# Fitting a nanobody to a helical patch on a phage protein

The surface this nanobody covers is mostly helical, with a short stretch of strand and loop beside it, and it mixes hydrophobic, polar and charged side chains. It belongs to a phage protein of the N4 Gp49/phage Sf6 gene 66 family, from Gammaproteobacteria.

Target sequence: MTERVTQEHLESIITDKKFHRLTETLTICVLTLRNGFTVTGESACVSPATYNQEIGERIAFENAFNKLWQLEGYVLKNKLAGF

Starting nanobody: QVQLVESGGGLVQAGDSLRLSCAASGRTSGIKKSGWFRQALGKEREFVAVIGRFFGFDYYTDSVKGRFTISRDNAKNTVYLQMNSLKPEDTAVYYCARSNRNLSENFEDEDEYDYWGQGTQVTVSS

Every structure and binding effect here is computed, not measured. Numbering is sequential along each chain, without an antibody scheme. Each mutant is made from, and compared with, the best design so far. Residues belong to the binder unless identified as the target's.

## Mutant 1

Problem: In CDR2, Phe55 rests against target Glu11 and Phe61 and has a backbone hydrogen bond to target Glu62. In CDR3, Phe107 touches target Ile59. Is p.Phe55Asn/p.Phe107Asn a predicted binding gain, loss, or neutral change?

Solution: Loss. The mutant cannot be placed reliably. Removing two aromatic rings may cost nonpolar contact, but neither mutation can be singled out.

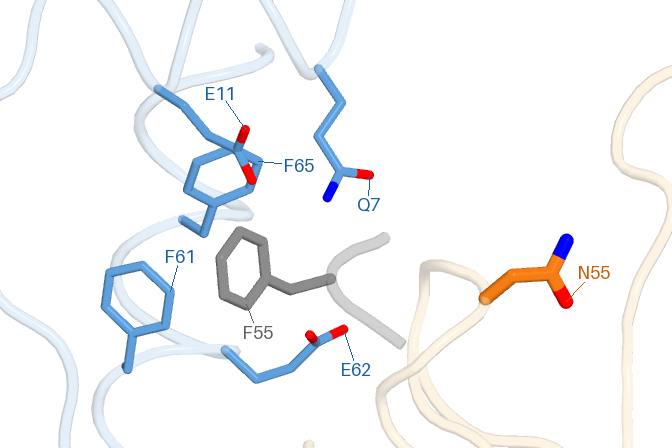
Mutation p.Phe55Asn laid onto the earlier pose, with the old side chain gray, the new one orange, and target residues including Glu11, Phe61 and Glu62 blue. The close-ups each come from a single predicted structure, whose polar contacts are dashed; the text counts only contacts that most of the models share.

## Mutant 2

Problem: In CDR3, Leu103 touches target Ile59 and has a backbone hydrogen bond to target Asn63. Glu105 hydrogen-bonds to target Ser43 and Ala44 and lies against target Cys45, Gly56 and Ile59. Up, down, or flat: predicted binding after p.Leu103Ser/p.Glu105Tyr?

Solution: Far down, with no dependable pose. Serine may offer too little hydrophobic surface, and tyrosine may fit poorly beside the strand.

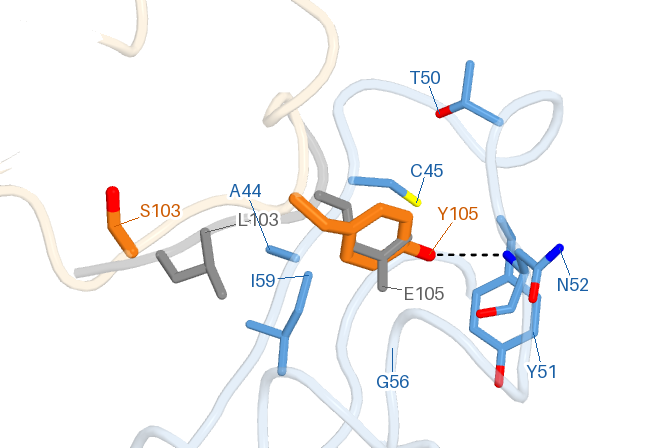
Mutations p.Leu103Ser/p.Glu105Tyr with target Ala44, Cys45, Gly56 and Ile59.

## Mutant 3

Problem: Gly52 in CDR2 only grazes target Glu62. Can you say how predicted binding shifts, if at all, with p.Gly52Pro?

Solution: It shifts downward, and the pose becomes uncertain. Proline restricts the backbone and lacks an amide hydrogen, so it may distort the loop.

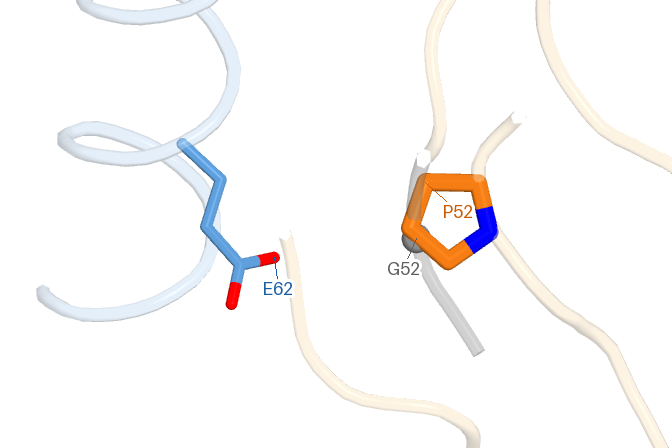
Mutation p.Gly52Pro with target Glu62.

## Mutant 4

Problem: Phe55 contacts target Glu11, Phe61 and Glu62, while Ser104 in CDR3 brushes target Ala44 and Ile59. Label p.Phe55Asp/p.Ser104Glu as gain, loss, or neutral for predicted binding.

Solution: Roughly neutral, so the starting design stays. Asp55 sits near the like charge of target Glu11, Glu104 remains peripheral, and Glu105 adds packing against target Ser43. The contacts do not explain why trading a ring for likely repulsion is tolerated.

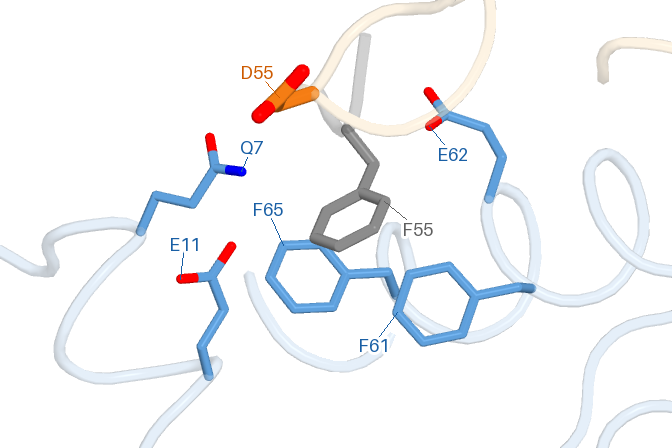
Mutation p.Phe55Asp with target Glu11, Phe61 and Glu62.

## Mutant 5

Problem: Phe54 in CDR2 lies against target Phe65, Asn66 and Trp69, with a backbone hydrogen bond to target Glu62. Asn106 in CDR3 skims target Cys45 and Val46. Up, down, or flat: modelled binding after p.Phe54Lys/p.Asn106Val?

Solution: Down, without a trustworthy pose. A long, charged lysine may sit badly beside the target's aromatic rings, though valine could also contribute.

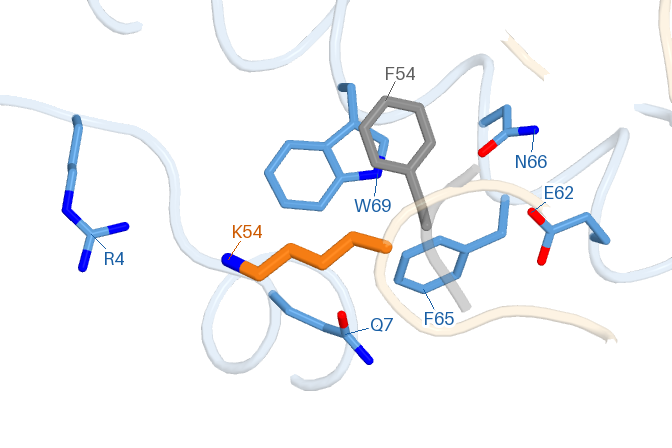
Mutation p.Phe54Lys with target Phe65, Asn66 and Trp69.

## Mutant 6

Problem: Phe54 meets target Glu62 through a backbone hydrogen bond and target Phe65, Asn66 and Trp69 through packing. How does predicted binding shift, if at all, with p.Phe54Asn?

Solution: It shifts upward, making this the best design so far. Asn54 keeps the backbone bond, adds hydrogen bonds to target Glu62, Asn66 and Trp69, and nestles against target Glu62 and Phe65. Arg53 now touches target Trp69. An amide both donates and accepts hydrogen bonds, so it probably satisfies polar groups that a phenyl ring could only cover.

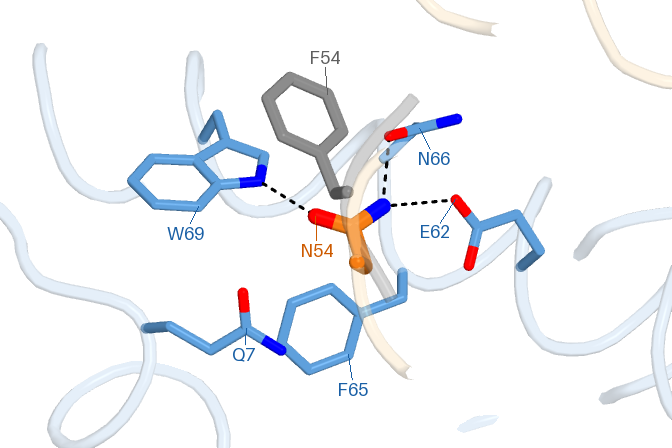
Mutation p.Phe54Asn with target Glu62, Phe65, Asn66 and Trp69.

## Mutant 7

Problem: Lys33 in CDR1 has no lasting target contact, and Gly52 grazes target Glu62. Leu103 now touches that glutamate and keeps its backbone bond to target Asn63. Label p.Lys33Phe/p.Gly52Ser/p.Leu103Met as gain, loss, or neutral for computed binding.

Solution: Loss. Ser52 hydrogen-bonds to target Glu62 and Met103 meets target Ile59, but Arg53 and Asn54 lose their backbone bonds to target Glu62, and Arg53 leaves target Trp69. That disturbance may outweigh the additions, though which mutation causes it is unresolved.

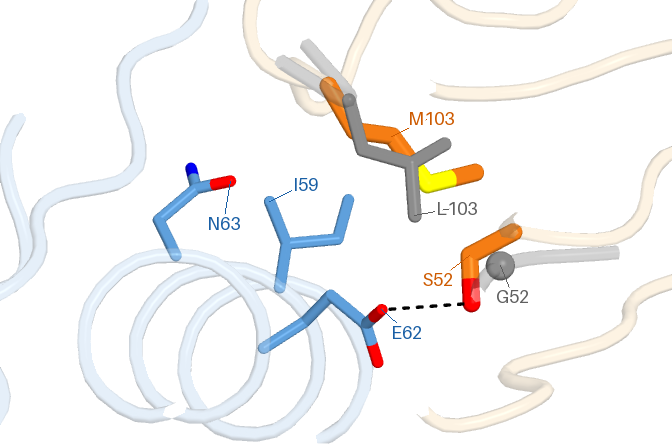
Mutations p.Gly52Ser/p.Leu103Met with target Ile59, Glu62 and Asn63.

## Mutant 8

Problem: Phe55 leans on target Glu11, and Leu103 contacts target Glu62 and Asn63. Up, down, or flat: predicted binding after p.Phe55Leu/p.Leu103Asp?

Solution: Far down, and no reliable complex emerges. Aspartate may be repelled by target Glu62 where leucine supplied nonpolar contact, although the change at position 55 may share the cost.

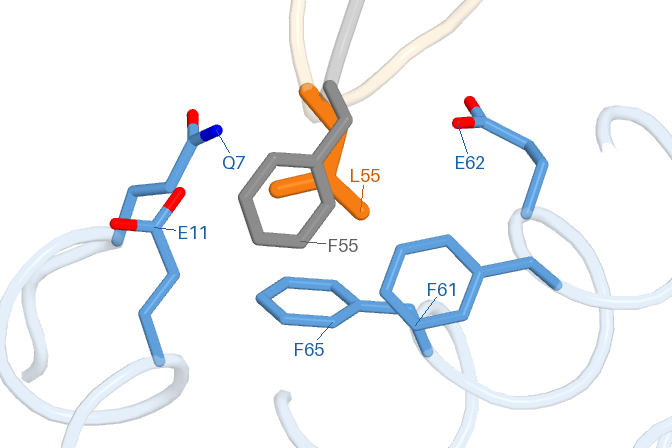
Mutation p.Phe55Leu with target Glu11, Phe61 and Phe65.

## Mutant 9

Problem: In CDR2, Arg53 touches target Trp69 and has a backbone bond to target Glu62, while Phe57 spans target Ile55, Arg58 and Ile59. Can you tell how expected binding shifts with p.Arg53Leu/p.Phe57Tyr?

Solution: It shifts downward. Leu53 scarcely reaches target Glu62, and Tyr57 retains only target Arg58. Asn54 loses target Phe65 and Trp69, and Asp58 loses its backbone bond to target Arg58. New hydrogen bonds from Asn102 to target Asn63 and Asn66 apparently cannot offset the loosened CDR2.

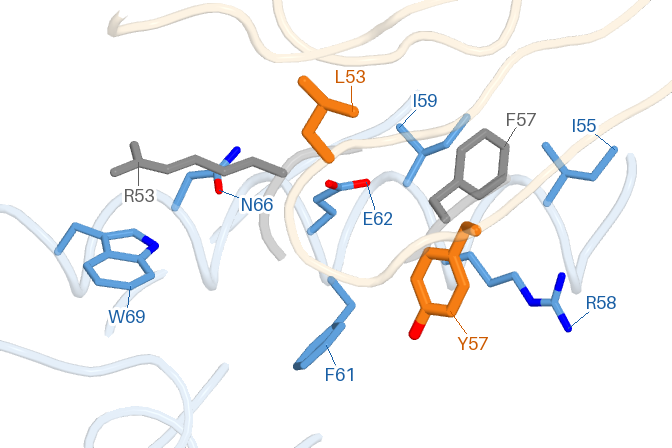
Mutations p.Arg53Leu/p.Phe57Tyr with target Ile55, Arg58, Ile59, Glu62 and Trp69.

## Mutant 10

Problem: Asn54 hydrogen-bonds to target Glu62, Asn66 and Trp69, while Ser104 brushes target Ile59. Label p.Asn54Met/p.Ser104Tyr as gain, loss, or neutral for predicted binding.

Solution: A large loss, with no convincing pose. Methionine cannot reproduce the amide's hydrogen bonds, a plausible cause, and tyrosine's bulk may add strain.

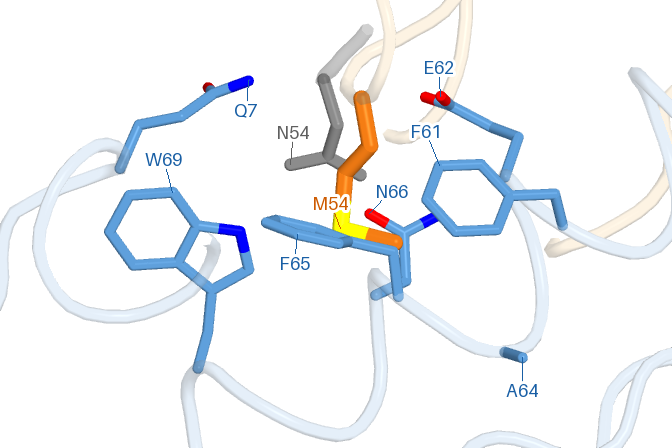
Mutation p.Asn54Met laid onto the earlier pose, with target Glu62, Asn66 and Trp69.

## Mutant 11

Problem: In CDR3, Leu103 contacts target Glu62 and Asn63, Asn106 skims target Val46, and Asp111 has no regular target partner. Up, down, or flat: computed binding after p.Leu103Met/p.Asn106Ser/p.Asp111Ser?

Solution: Up, and all three mutations join the best design so far. Met103 settles against target Ile59 and keeps the backbone bond to target Asn63, while neither serine holds a target contact. Flexible, nonpolar methionine may suit the isoleucine, but the serines could also help indirectly.

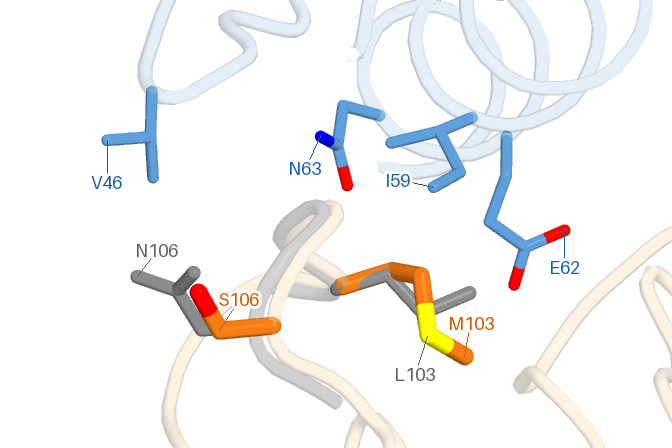
Mutations p.Leu103Met/p.Asn106Ser with target Val46, Ile59, Glu62 and Asn63.

## Mutant 12

Problem: Glu105 hydrogen-bonds to target Ser43 and lies along target Ala44, Cys45, Ile55 and Ile59. How does predicted binding shift, if at all, with p.Glu105Asp?

Solution: It shifts downward. Asp105 keeps the strand and loop contacts but loses both target isoleucines. The charge is unchanged, so glutamate's extra methylene probably matters, letting one side chain reach both strand and helix.

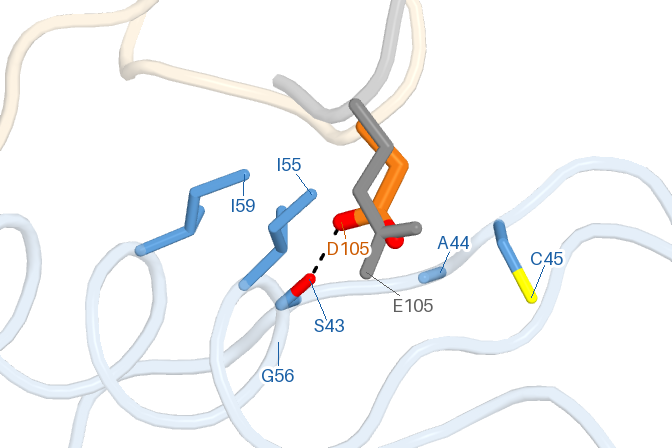
Mutation p.Glu105Asp with target Ser43, Ala44, Cys45, Ile55 and Ile59.

## Mutant 13

Problem: In CDR2, Gly52 grazes target Glu62, Phe57 covers target Ile55, Arg58 and Ile59, and Tyr59 touches target Ile55. Label p.Gly52Ile/p.Phe57Tyr/p.Tyr59His as gain, loss, or neutral for modelled binding.

Solution: Loss. Ile52 presses on target Glu62 and Lys32 reaches target Asn66, but Tyr57 keeps only target Arg58 and His59 disengages. Asp58 loses its salt bridge and backbone bond to target Arg58. Both Tyr57 mutants lose this position's isoleucine contacts, hinting that the hydroxyl fits poorly, though neither tests it alone.

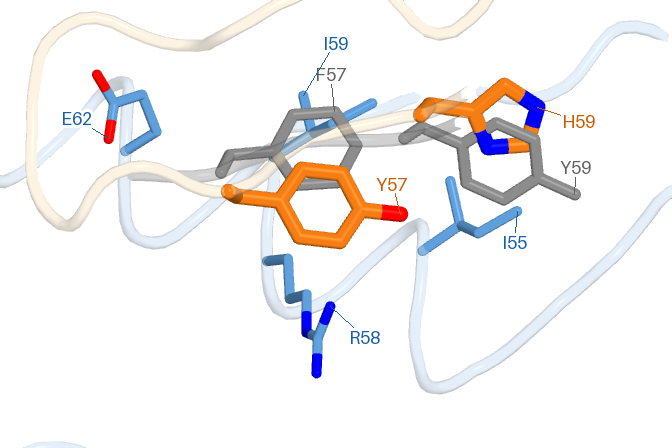
Mutations p.Phe57Tyr/p.Tyr59His with target Ile55, Arg58 and Ile59.

## Mutant 14

Problem: In CDR3, Asn102 rests on target Asn63 and Phe107 on target Ile59. Up, down, or flat: predicted binding after p.Asn102Pro/p.Phe107Tyr?

Solution: Down. Both new residues make only glancing contact with those partners. Proline may reshape the loop, but the two effects are not separated.

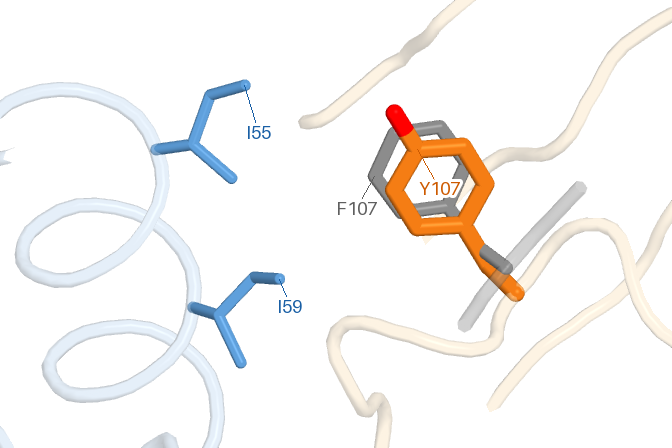
Mutation p.Phe107Tyr with target Ile55 and Ile59.

## Mutant 15

Problem: Gly52 has only faint contact with target Glu62. Can you say how computed binding shifts, if at all, with p.Gly52Trp?

Solution: It shifts downward. Trp52 contacts target Ile59 and Glu62, and Lys32 meets target Asn66. However, Phe57 leaves target Ile59, Asn102 leaves target Asn63, and Asp58 loses its salt bridge to target Arg58. The large indole probably displaces its neighbours.

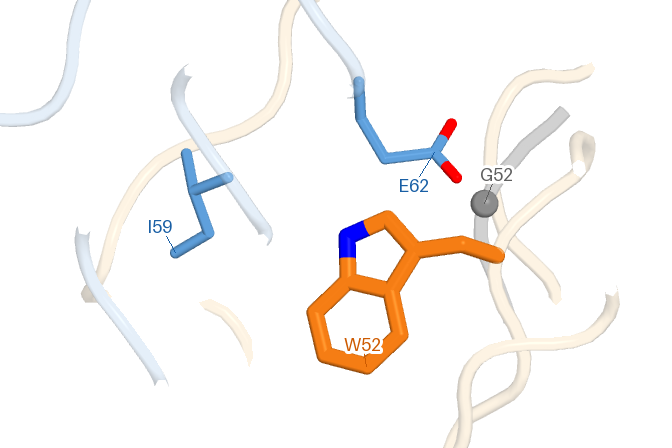
Mutation p.Gly52Trp with target Ile59 and Glu62.

## Mutant 16

Problem: Gly52 grazes target Glu62, and Phe107 touches target Ile59. Label p.Gly52Ser/p.Phe107Tyr as gain, loss, or neutral for predicted binding.

Solution: A large gain, and both mutations are kept. Ser52 touches and hydrogen-bonds to target Glu62, while Tyr107 has no persistent target contact. Phe55 gains a backbone bond to target Glu62, Lys32 meets target Asn66, and Phe57 trades target Ile59 for target Phe61. Asp58 loses both links to target Arg58.

A small hydroxyl plausibly engages the glutamate without crowding the loop. Yet each mutation also appears in a losing combination, in mutants 7 and 14, so context seems to matter and neither earns sole credit.

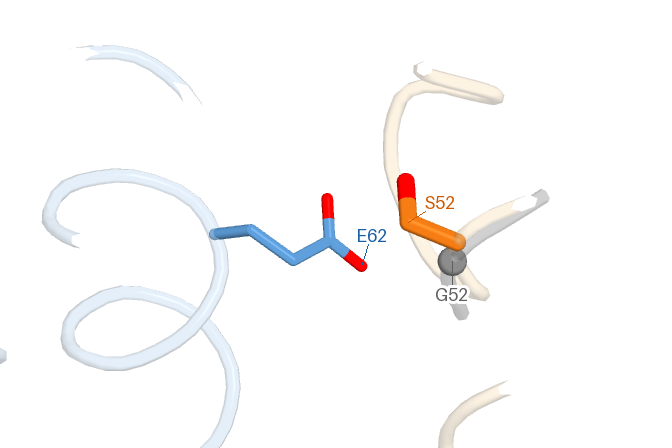
Mutation p.Gly52Ser with target Glu62.

## What this target wants from a binder

Mutant 16 is the best design overall, carrying p.Gly52Ser/p.Phe54Asn/p.Leu103Met/p.Asn106Ser/p.Phe107Tyr/p.Asp111Ser. It is predicted to bind far better than the start, with a confidently modelled interface.

Final sequence: QVQLVESGGGLVQAGDSLRLSCAASGRTSGIKKSGWFRQALGKEREFVAVISRNFGFDYYTDSVKGRFTISRDNAKNTVYLQMNSLKPEDTAVYYCARSNRNMSESYEDESEYDYWGQGTQVTVSS

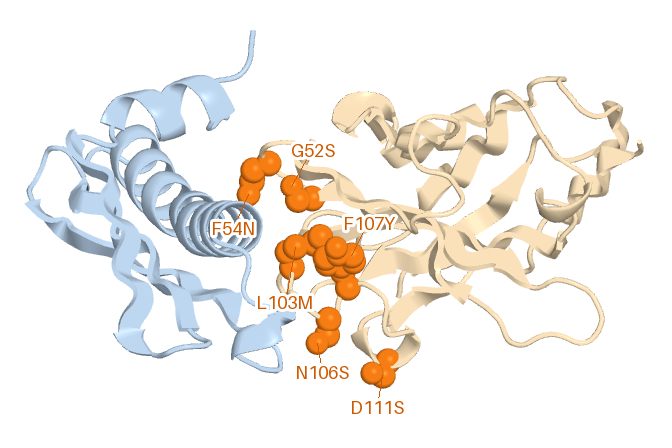
The whole final complex, with the target pale blue, the binder pale orange, and side chains that differ from the start as orange spheres.

In CDR2, the predictions favor compact hydrogen-bonding side chains around target Glu62. Asn54, which also bonds to target Asn66 and Trp69, is the only improvement tested alone, while Ser52 succeeds in combination. Aromatic rings supply the surrounding packing: Phe55 against target Glu11, Phe61 and Phe65, Phe57 against target Arg58, Phe61 and Glu62, and Tyr59 against target Ile55.

In CDR3, they favor keeping Asn102 beside target Asn63 and Asn66, a nonpolar residue such as Met103 against target Ile59, and the full reach of Glu105 between target Ser43 and the helix.

They disfavor proline or tryptophan at binder position 52 and aspartate at 105. Less certainly, because these mutations come with others, they also disfavor lysine or methionine at 54, tyrosine at 57, proline at 102, and serine or aspartate at 103.